Substitutions in a minibinder against ribosomal protein bL9

The surface of large ribosomal subunit protein bL9 from Bacteroidota mixes greasy side chains with amides and positive charges. A binder has to cover the nonpolar parts without stranding polar groups that were content in water. This 79-residue helical minibinder met that problem through successive candidates, each built on the baseline, meaning the best design up to that point. All structures and binding outcomes here were computed, and none was measured.

Target sequence, possibly one domain of the protein: MQIIMLQDVDKVGYKHDVVTVKDGFGRNYLIPNGLAIIANKSNLGRLAEMTRREDAQEQKRLDEYKEIAKAVNGKTLEILAKAGTSGKIFGSITPLMVHTALESQYNVDIPRKKIVMPEGAKVLGEYELVLNLHKEVSATMNMNLTDESGKTTVREEEAPATSEEE

Starting binder sequence: SSEAELFARLMERAERVPGVFELSLAEMRRLLDQAYRELLAEEGLEDEVSEDEIQDAVDAGLFDLAIEKEARAARRAQQ

Predicted starting complex, target first:
């Protein structure tokens, strides 16, 4: 069945996505819990009208996004995380952590959906952070993932990633 | 009363419920379903509106409440 998402559901879709799911999952979980509504003609029309309004608002903010990109592009974003002696972090870096850091360090309010998280950010170091601010505006930042003590690099143990260390 | 008028009255009732915009989406859906069935009963229209039409109105109402909840959160963040 086709459904319209009303909120982000991990491994299913983002809010306002139209997705196809198994009928039982849609009817017995997503719809009753208010996570989605059926993608019938009436609801798809309602979604299309909301999307047109959002696109118009985003277009009006295009110049604001250009100024944000100018302010942050090529710059470093500091993210603090706890790490072990190997530099491997405890837990993971989330879009919320990046959003909060952007607000505090550069005074910009960038929606989490516009933040492209770097792959493999499980170890201290530098990563490429991409901000898709608008269809025509993007920025790239250096995300510096550091320990609370200011460490930025993986220690000498990074090389032994092999299974021989039993 | 037309379908549009009934829907407008449904939304007026739902939006008057104290704390409606703090409800979960599941709770909002149940509230809308109950409110619309009560409205239809009061108007003597229970037999003139199908289950599919009720669900369509509930789905449309849930979409609108979810959007308004986000709009209210955005207005608070501007203060």
């Amino acid at each position: 069945m086709q459904i319209i998402m009303l909120q982000d559901v991990d491994k299913v879709g983002y809010k306002h996505d139209v997705v196809t799911v198994k009928d039982g999952f849609g009817r017995n979980y997503l719809i009753p819990n208010g996570l989605a509504i059926i993608a019938n003609k009436s609801n798809l029309g309602r979604l299309a009208e909301m999307t047109r309004r959002e696109d118009a608002q985003e277009q009006k903010r295009l110049d604001e996004y250009k100024e944000i990109a100018k302010a942050v592009n090529g710059k470093t974003l500091e993210i603090l995380a706890k790490a072990g002696t190997s530099g491997k972090i405890f837990g993971s870096i989330t879009p919320l952590m990046v959003h909060t850091a952007l607000e505090s360090q550069y005074n910009v309010d960038i929606p989490r959906k516009k933040i492209v998280m770097p792959e493999g950010a499980k170890v201290l170091g530098e990563y490429e952070l991409v901000l898709n601010l608008h269809k025509e505006v993007s920025a790239t930042m250096n995300m510096n993932l550091t320990d609370e003590s200011g460490k930025t690099t993986v220690r000498e143990e990074e090389a032994p990633a092999t299974s021989e260390e039993e | 009363s037309s379908e549009a008028e009934l829907f407008a009255r449904l939304m007026e009732r739902a939006e008057r419920v104290p704390g409606v915009f703090e409800l979960s989406l599941a709770e909002m859906r149940r509230l809308l379903d109950q409110a619309y069935r009560e409205l239809l009963a009061e108007e003597g229209l229970e037999d003139e509106v199908s289950e599919d039409e009720i669900q369509d109105a509930v789905d449309a109402g849930l979409f609108d409440l979810a959007i308004e909840k986000e709009a209210r959160a955005a207005r608070r963040a501007q203060q």

The starting design served as the first baseline, and the prediction could not place it reliably on the target.

With F63W, predicted binding stayed about where it was. The substitution enlarged an aromatic side chain on the binder's third helix, but neither version had a dependable placement, so no contacts could be compared. The baseline kept Phe63.

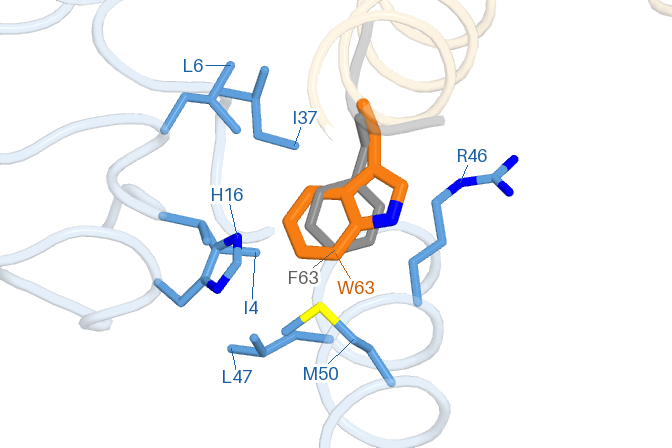
F63W near target residues including Leu6, Ile37, Arg46, Leu47 and Met50, with the old side chain gray, the new one orange and the target's residues blue. Only one of the repeated predictions is pictured each time, with dashes for its possible hydrogen bonds; the text follows the consensus of the predictions, so the two can differ.

The E70P mutant was expected to bind less avidly than the baseline. Its position on the target remained uncertain. Proline lacks the backbone NH that a helix uses for hydrogen bonding, so it may have disturbed the third helix as well as removing a charge.

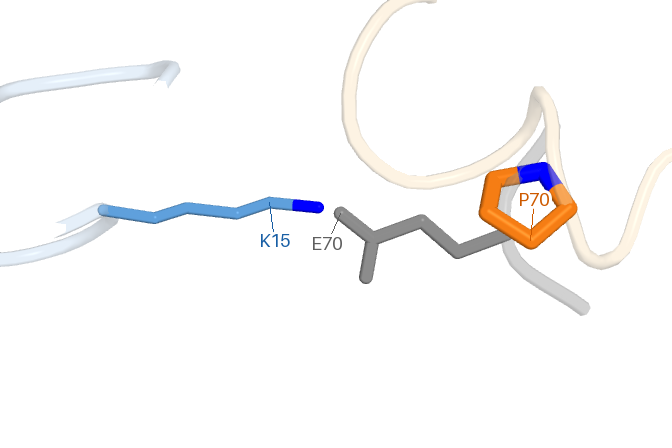
E70P with the target's Lys15.

Next to the baseline, the L62P variant was predicted to bind worse. Again there was no trustworthy complex to inspect. Leucine favors helices and offers a nonpolar surface, and proline in the middle of the third helix plausibly compromised both.

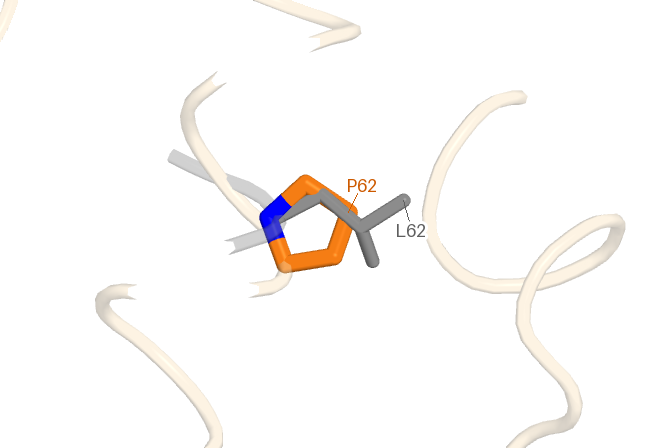
L62P, with the old binder laid onto the new pose and no target residue close enough to draw.

L25E hurt predicted binding. It put a carboxylate in place of a hydrocarbon side chain on the second helix, which would be costly if that spot needed to be buried, although no reliable contacts were available to check this.

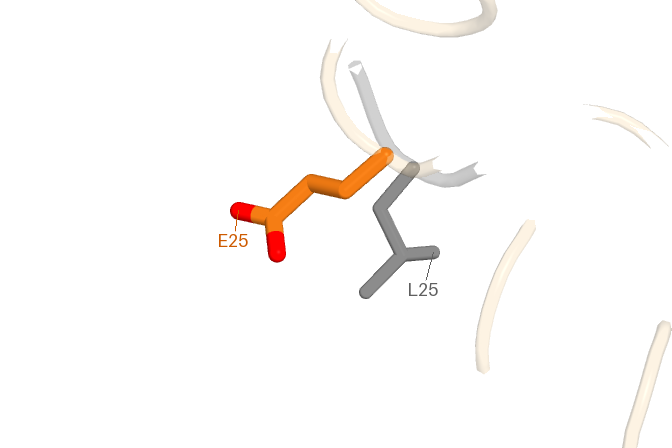
L25E, with the old binder superimposed on the new pose and no target residue within drawing range.

With F7S+A60V+E70Y, computed binding went down. The candidate lost an aromatic ring from the first helix, while the third gained a branched side chain and traded an acid for a ring. It had no settled placement, and the loss could not be assigned to any one substitution.

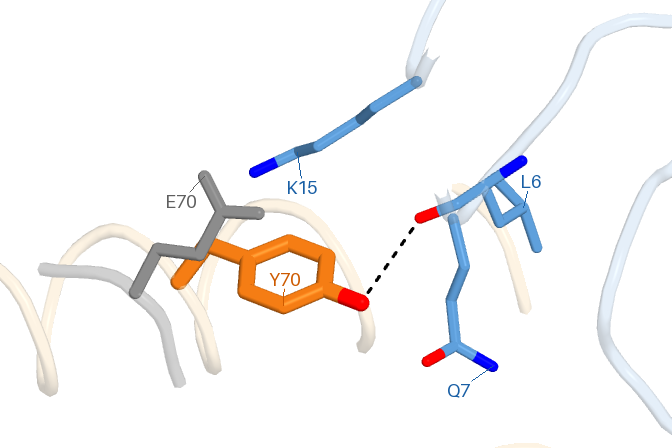
E70Y with the target's Leu6, Gln7 and Lys15.

The D59Y mutant was predicted to bind less tightly than the baseline. Replacing this third-helix acid with a large aromatic group left the docking unresolved, so contacts offered no explanation. The starting design remained the baseline.

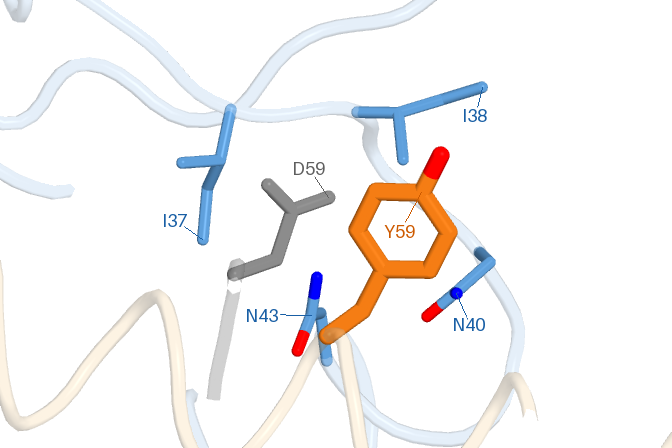
D59Y with the target's Ile37, Ile38, Asn40 and Asn43.

Compared with the baseline, the D59S variant bound better in the prediction. The binder now had a credible placement, with Ser59 resting against Ile37 on a target strand. Aspartate probably paid a price for shedding water beside that nonpolar residue, whereas tyrosine may have been too large to let the helix approach. Serine was both small and neutral. D59S was carried forward into the new baseline.

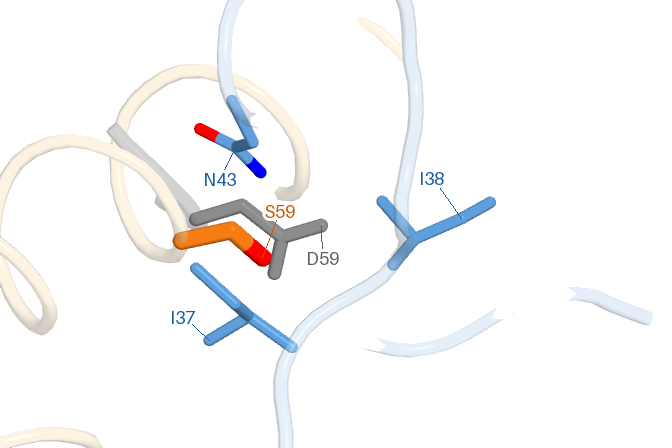
D59S with the target's Ile37, Ile38 and Asn43.

F7Y made no appreciable difference to predicted binding. The binder's Phe7, on the first helix, only grazed the target's Arg46, and tyrosine did the same. The added hydroxyl apparently found little to do at the fringe of the interface, and Phe7 stayed.

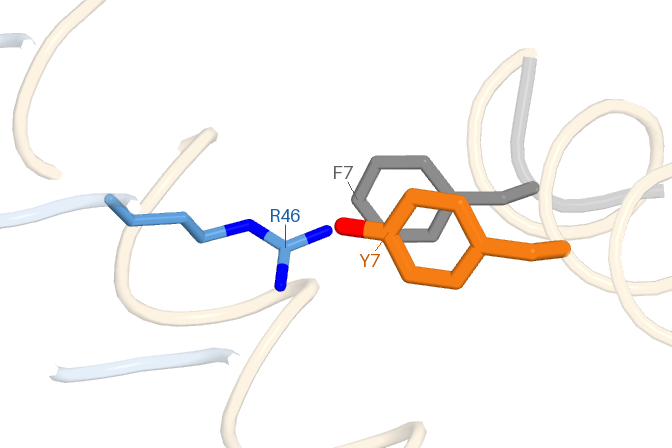
F7Y with the target's Arg46.

With R29H, modelled binding fell sharply. Arg29 on the binder's second helix had lain against Ile31 and Pro32 of a target helix, and with histidine the complex could no longer be placed with confidence. The shorter side chain may have supplied too little contact in this particular background. The candidate was set aside.

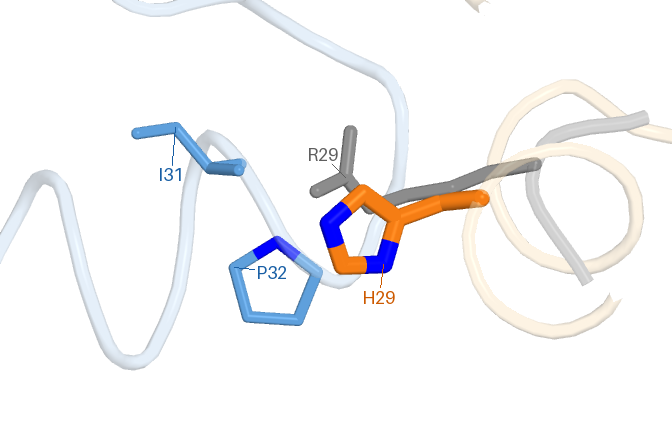
R29H with the target's Ile31 and Pro32.

The S59Y+I67M+E70D mutant was expected to bind far less avidly than the baseline. In that baseline, binder residue Ser59 touched the target's Ile37, Ile67 leaned on Met50, and Glu70 formed a salt bridge with Lys15. The triple substitution left no reliable docking. Tyrosine at 59 was a suspect, given its earlier result, but the more flexible methionine or the shorter acid could also have contributed.

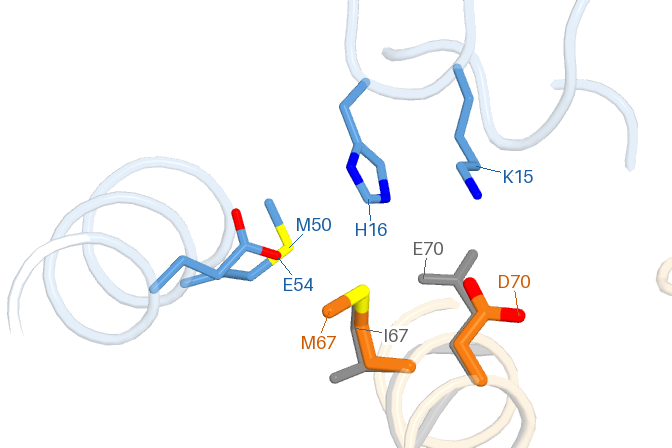
I67M and E70D with the target's Lys15, His16, Met50 and Glu54, the variant being laid onto the earlier design's pose.

Next to the baseline, the D64R variant was predicted to bind much worse. Asp64 on the binder's third helix had formed a salt bridge with the target's Arg46, and reversing its charge cost the design its defined placement. The likely reason was that an attraction had become a repulsion between two arginines.

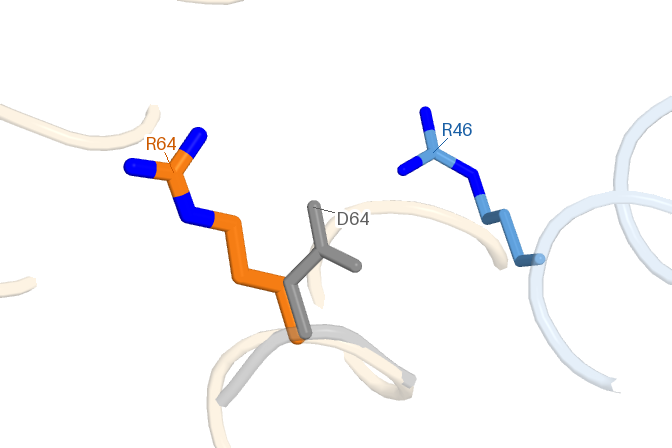
D64R with the target's Arg46, the variant being superimposed on the earlier design's pose.

A26M+D56Y+E70D weakened predicted binding. Beforehand, the binder's Ala26 on the second helix had sat against the target's Asn33, Asp56 on the third had brushed Ile38 and Asn40, and Glu70 had paired with Lys15. Afterward the arrangement was uncertain. Added bulk at 26 or 56, or reduced reach at 70, might have been responsible, but none was tested alone. The baseline still carried only D59S.

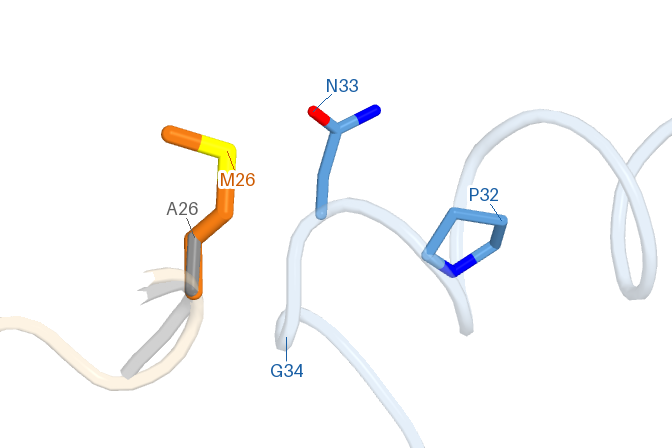
A26M with the target's Pro32, Asn33 and Gly34.

With R29H+D56Q+A60E, computed binding went up. The binder's His29 lay against Ile31 and Pro32, as arginine had. Gln56 packed against the target's Ile38 and hydrogen-bonded to Asn40, both of which aspartate had scarcely reached. Ala60 had only skimmed Asn43 and Arg46, whereas Glu60 hydrogen-bonded to Asn40 and touched Ser42. Elsewhere, the binder's Asp52 gained a salt bridge with Arg27, and Ser59 shifted its packing from Ile37 to Ile38, forming a hydrogen bond with that residue's backbone.

Because R29H alone had been strongly unfavorable in the prediction, its effect evidently depended on its companions. The longer polar side chains at 56 and 60 may have secured the third helix well enough to accommodate histidine, though neither was isolated. All three substitutions entered the baseline.

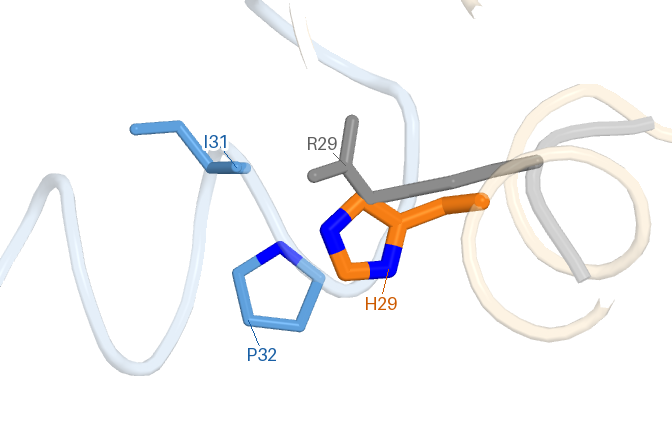
R29H with target residues Ile31 and Pro32.

The E60D mutant was predicted to bind less avidly than the baseline. Glu60 had hydrogen-bonded to the target's Asn40 and packed against Ser42. Aspartate kept the Asn40 bond and added one to Asn43, but gave up Ser42. Meanwhile the binder's Ser59 lost its own hydrogen bond to Asn43 and regained contact with Ile37. With the charge unchanged, the shorter reach seemed to have rearranged the polar network unfavorably, and Glu60 was retained.

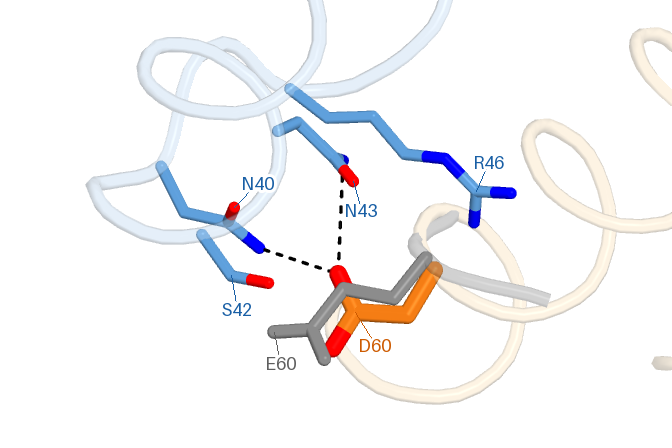
E60D with the target's Asn40, Ser42, Asn43 and Arg46.

Against the baseline, the S59L variant bound far worse in the model. Ser59 had nestled against the target's Ile38 and hydrogen-bonded to its backbone and to Asn43, and with leucine no convincing complex emerged. Neighboring isoleucines might seem to invite a hydrophobic residue, but leucine was bulkier and had no hydroxyl to offer. Together with the aspartate and tyrosine results, this suggested a tight space suited to a small, neutral hydrogen-bonding group. Ser59 stayed.

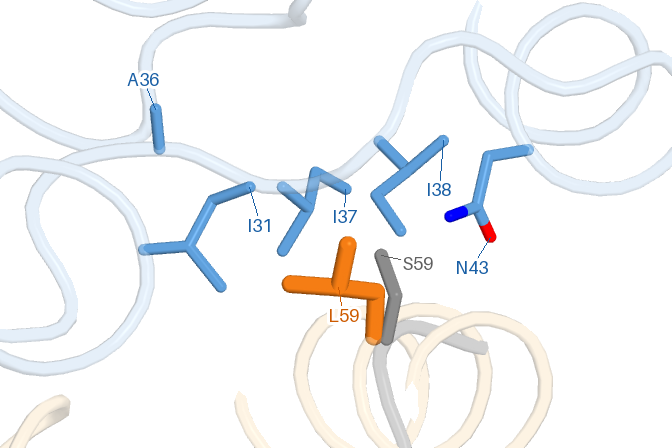
S59L with the target's Ile31, Ala36, Ile37, Ile38 and Asn43, the variant being laid onto the earlier design's pose.

Q55M helped predicted binding. Gln55 on the third helix had made only glancing contact with the target's Ile38, whereas methionine settled against Met1, Arg27 and Ile31. Its flexible, nonpolar side chain probably suited those hydrophobic residues and the aliphatic stem of the arginine better than an amide did. The binder's His29 also gained a hydrogen bond to the backbone of Pro32, and Ser59 recovered its contact with Ile37, while Gln56 stopped packing against Asn40 but kept its hydrogen bond. Q55M was carried forward.

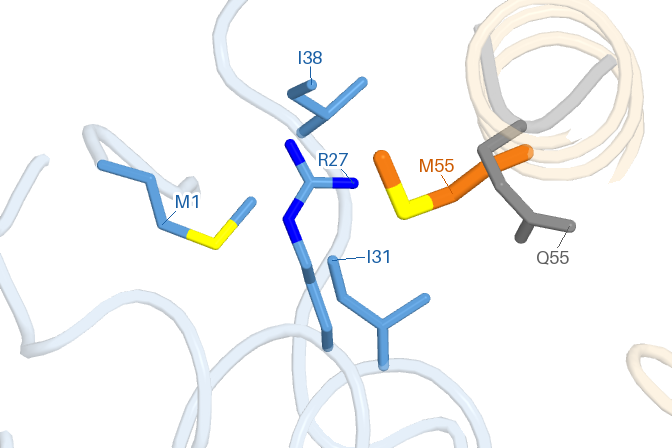
Q55M with the target's Met1, Arg27, Ile31 and Ile38.

The best design overall was therefore R29H+Q55M+D56Q+D59S+A60E. It was predicted to bind far better than the starting design, and its interface was modelled with confidence.

Final binder sequence: SSEAELFARLMERAERVPGVFELSLAEMHRLLDQAYRELLAEEGLEDEVSEDEIMQAVSEGLFDLAIEKEARAARRAQQ

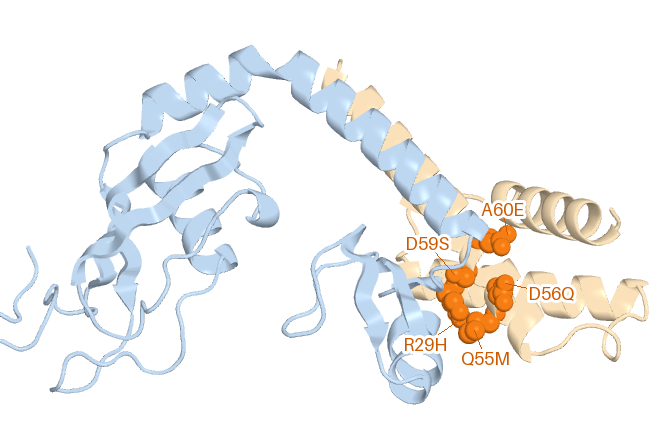
The whole final complex, with the target pale blue, the binder pale orange and the side chains that differ from the start as orange spheres.

Taken together, the predictions favored a binder whose third helix carried most of the interface, with nonpolar side chains covering the target's hydrophobic patches. Binder residue Phe63 lay against Leu6, Ile37, Asn43, Arg46, Leu47 and Met50, with Leu62 on Leu6 and Ile37 and Ile67 on Arg46 and Met50. Met55 covered Met1, Arg27 and Ile31. From the second helix, Leu25 met Leu6, Gln7 and Gly34, Ala26 met Asn33, and His29 met Ile31 and Pro32. These contacts described the final model, and not all had been tested individually.

Among the polar positions, the predictions favored small, neutral serine at binder position 59, bonded to the target's Ile38 backbone and Asn43. They also favored side chains long enough to engage the loop residue Asn40, here Gln56 and Glu60. The binder's acids Asp52, Asp64 and Glu70 paired with Arg27, Arg46 and Lys15, respectively. The predictions argued against bulk or negative charge at 59, a positive charge at 64, a shorter acid at 60, and histidine at 29 without the accompanying substitutions at 56 and 60. On weaker evidence, since those candidates were never reliably docked, they also disfavored glutamate at 25 and proline in the third helix.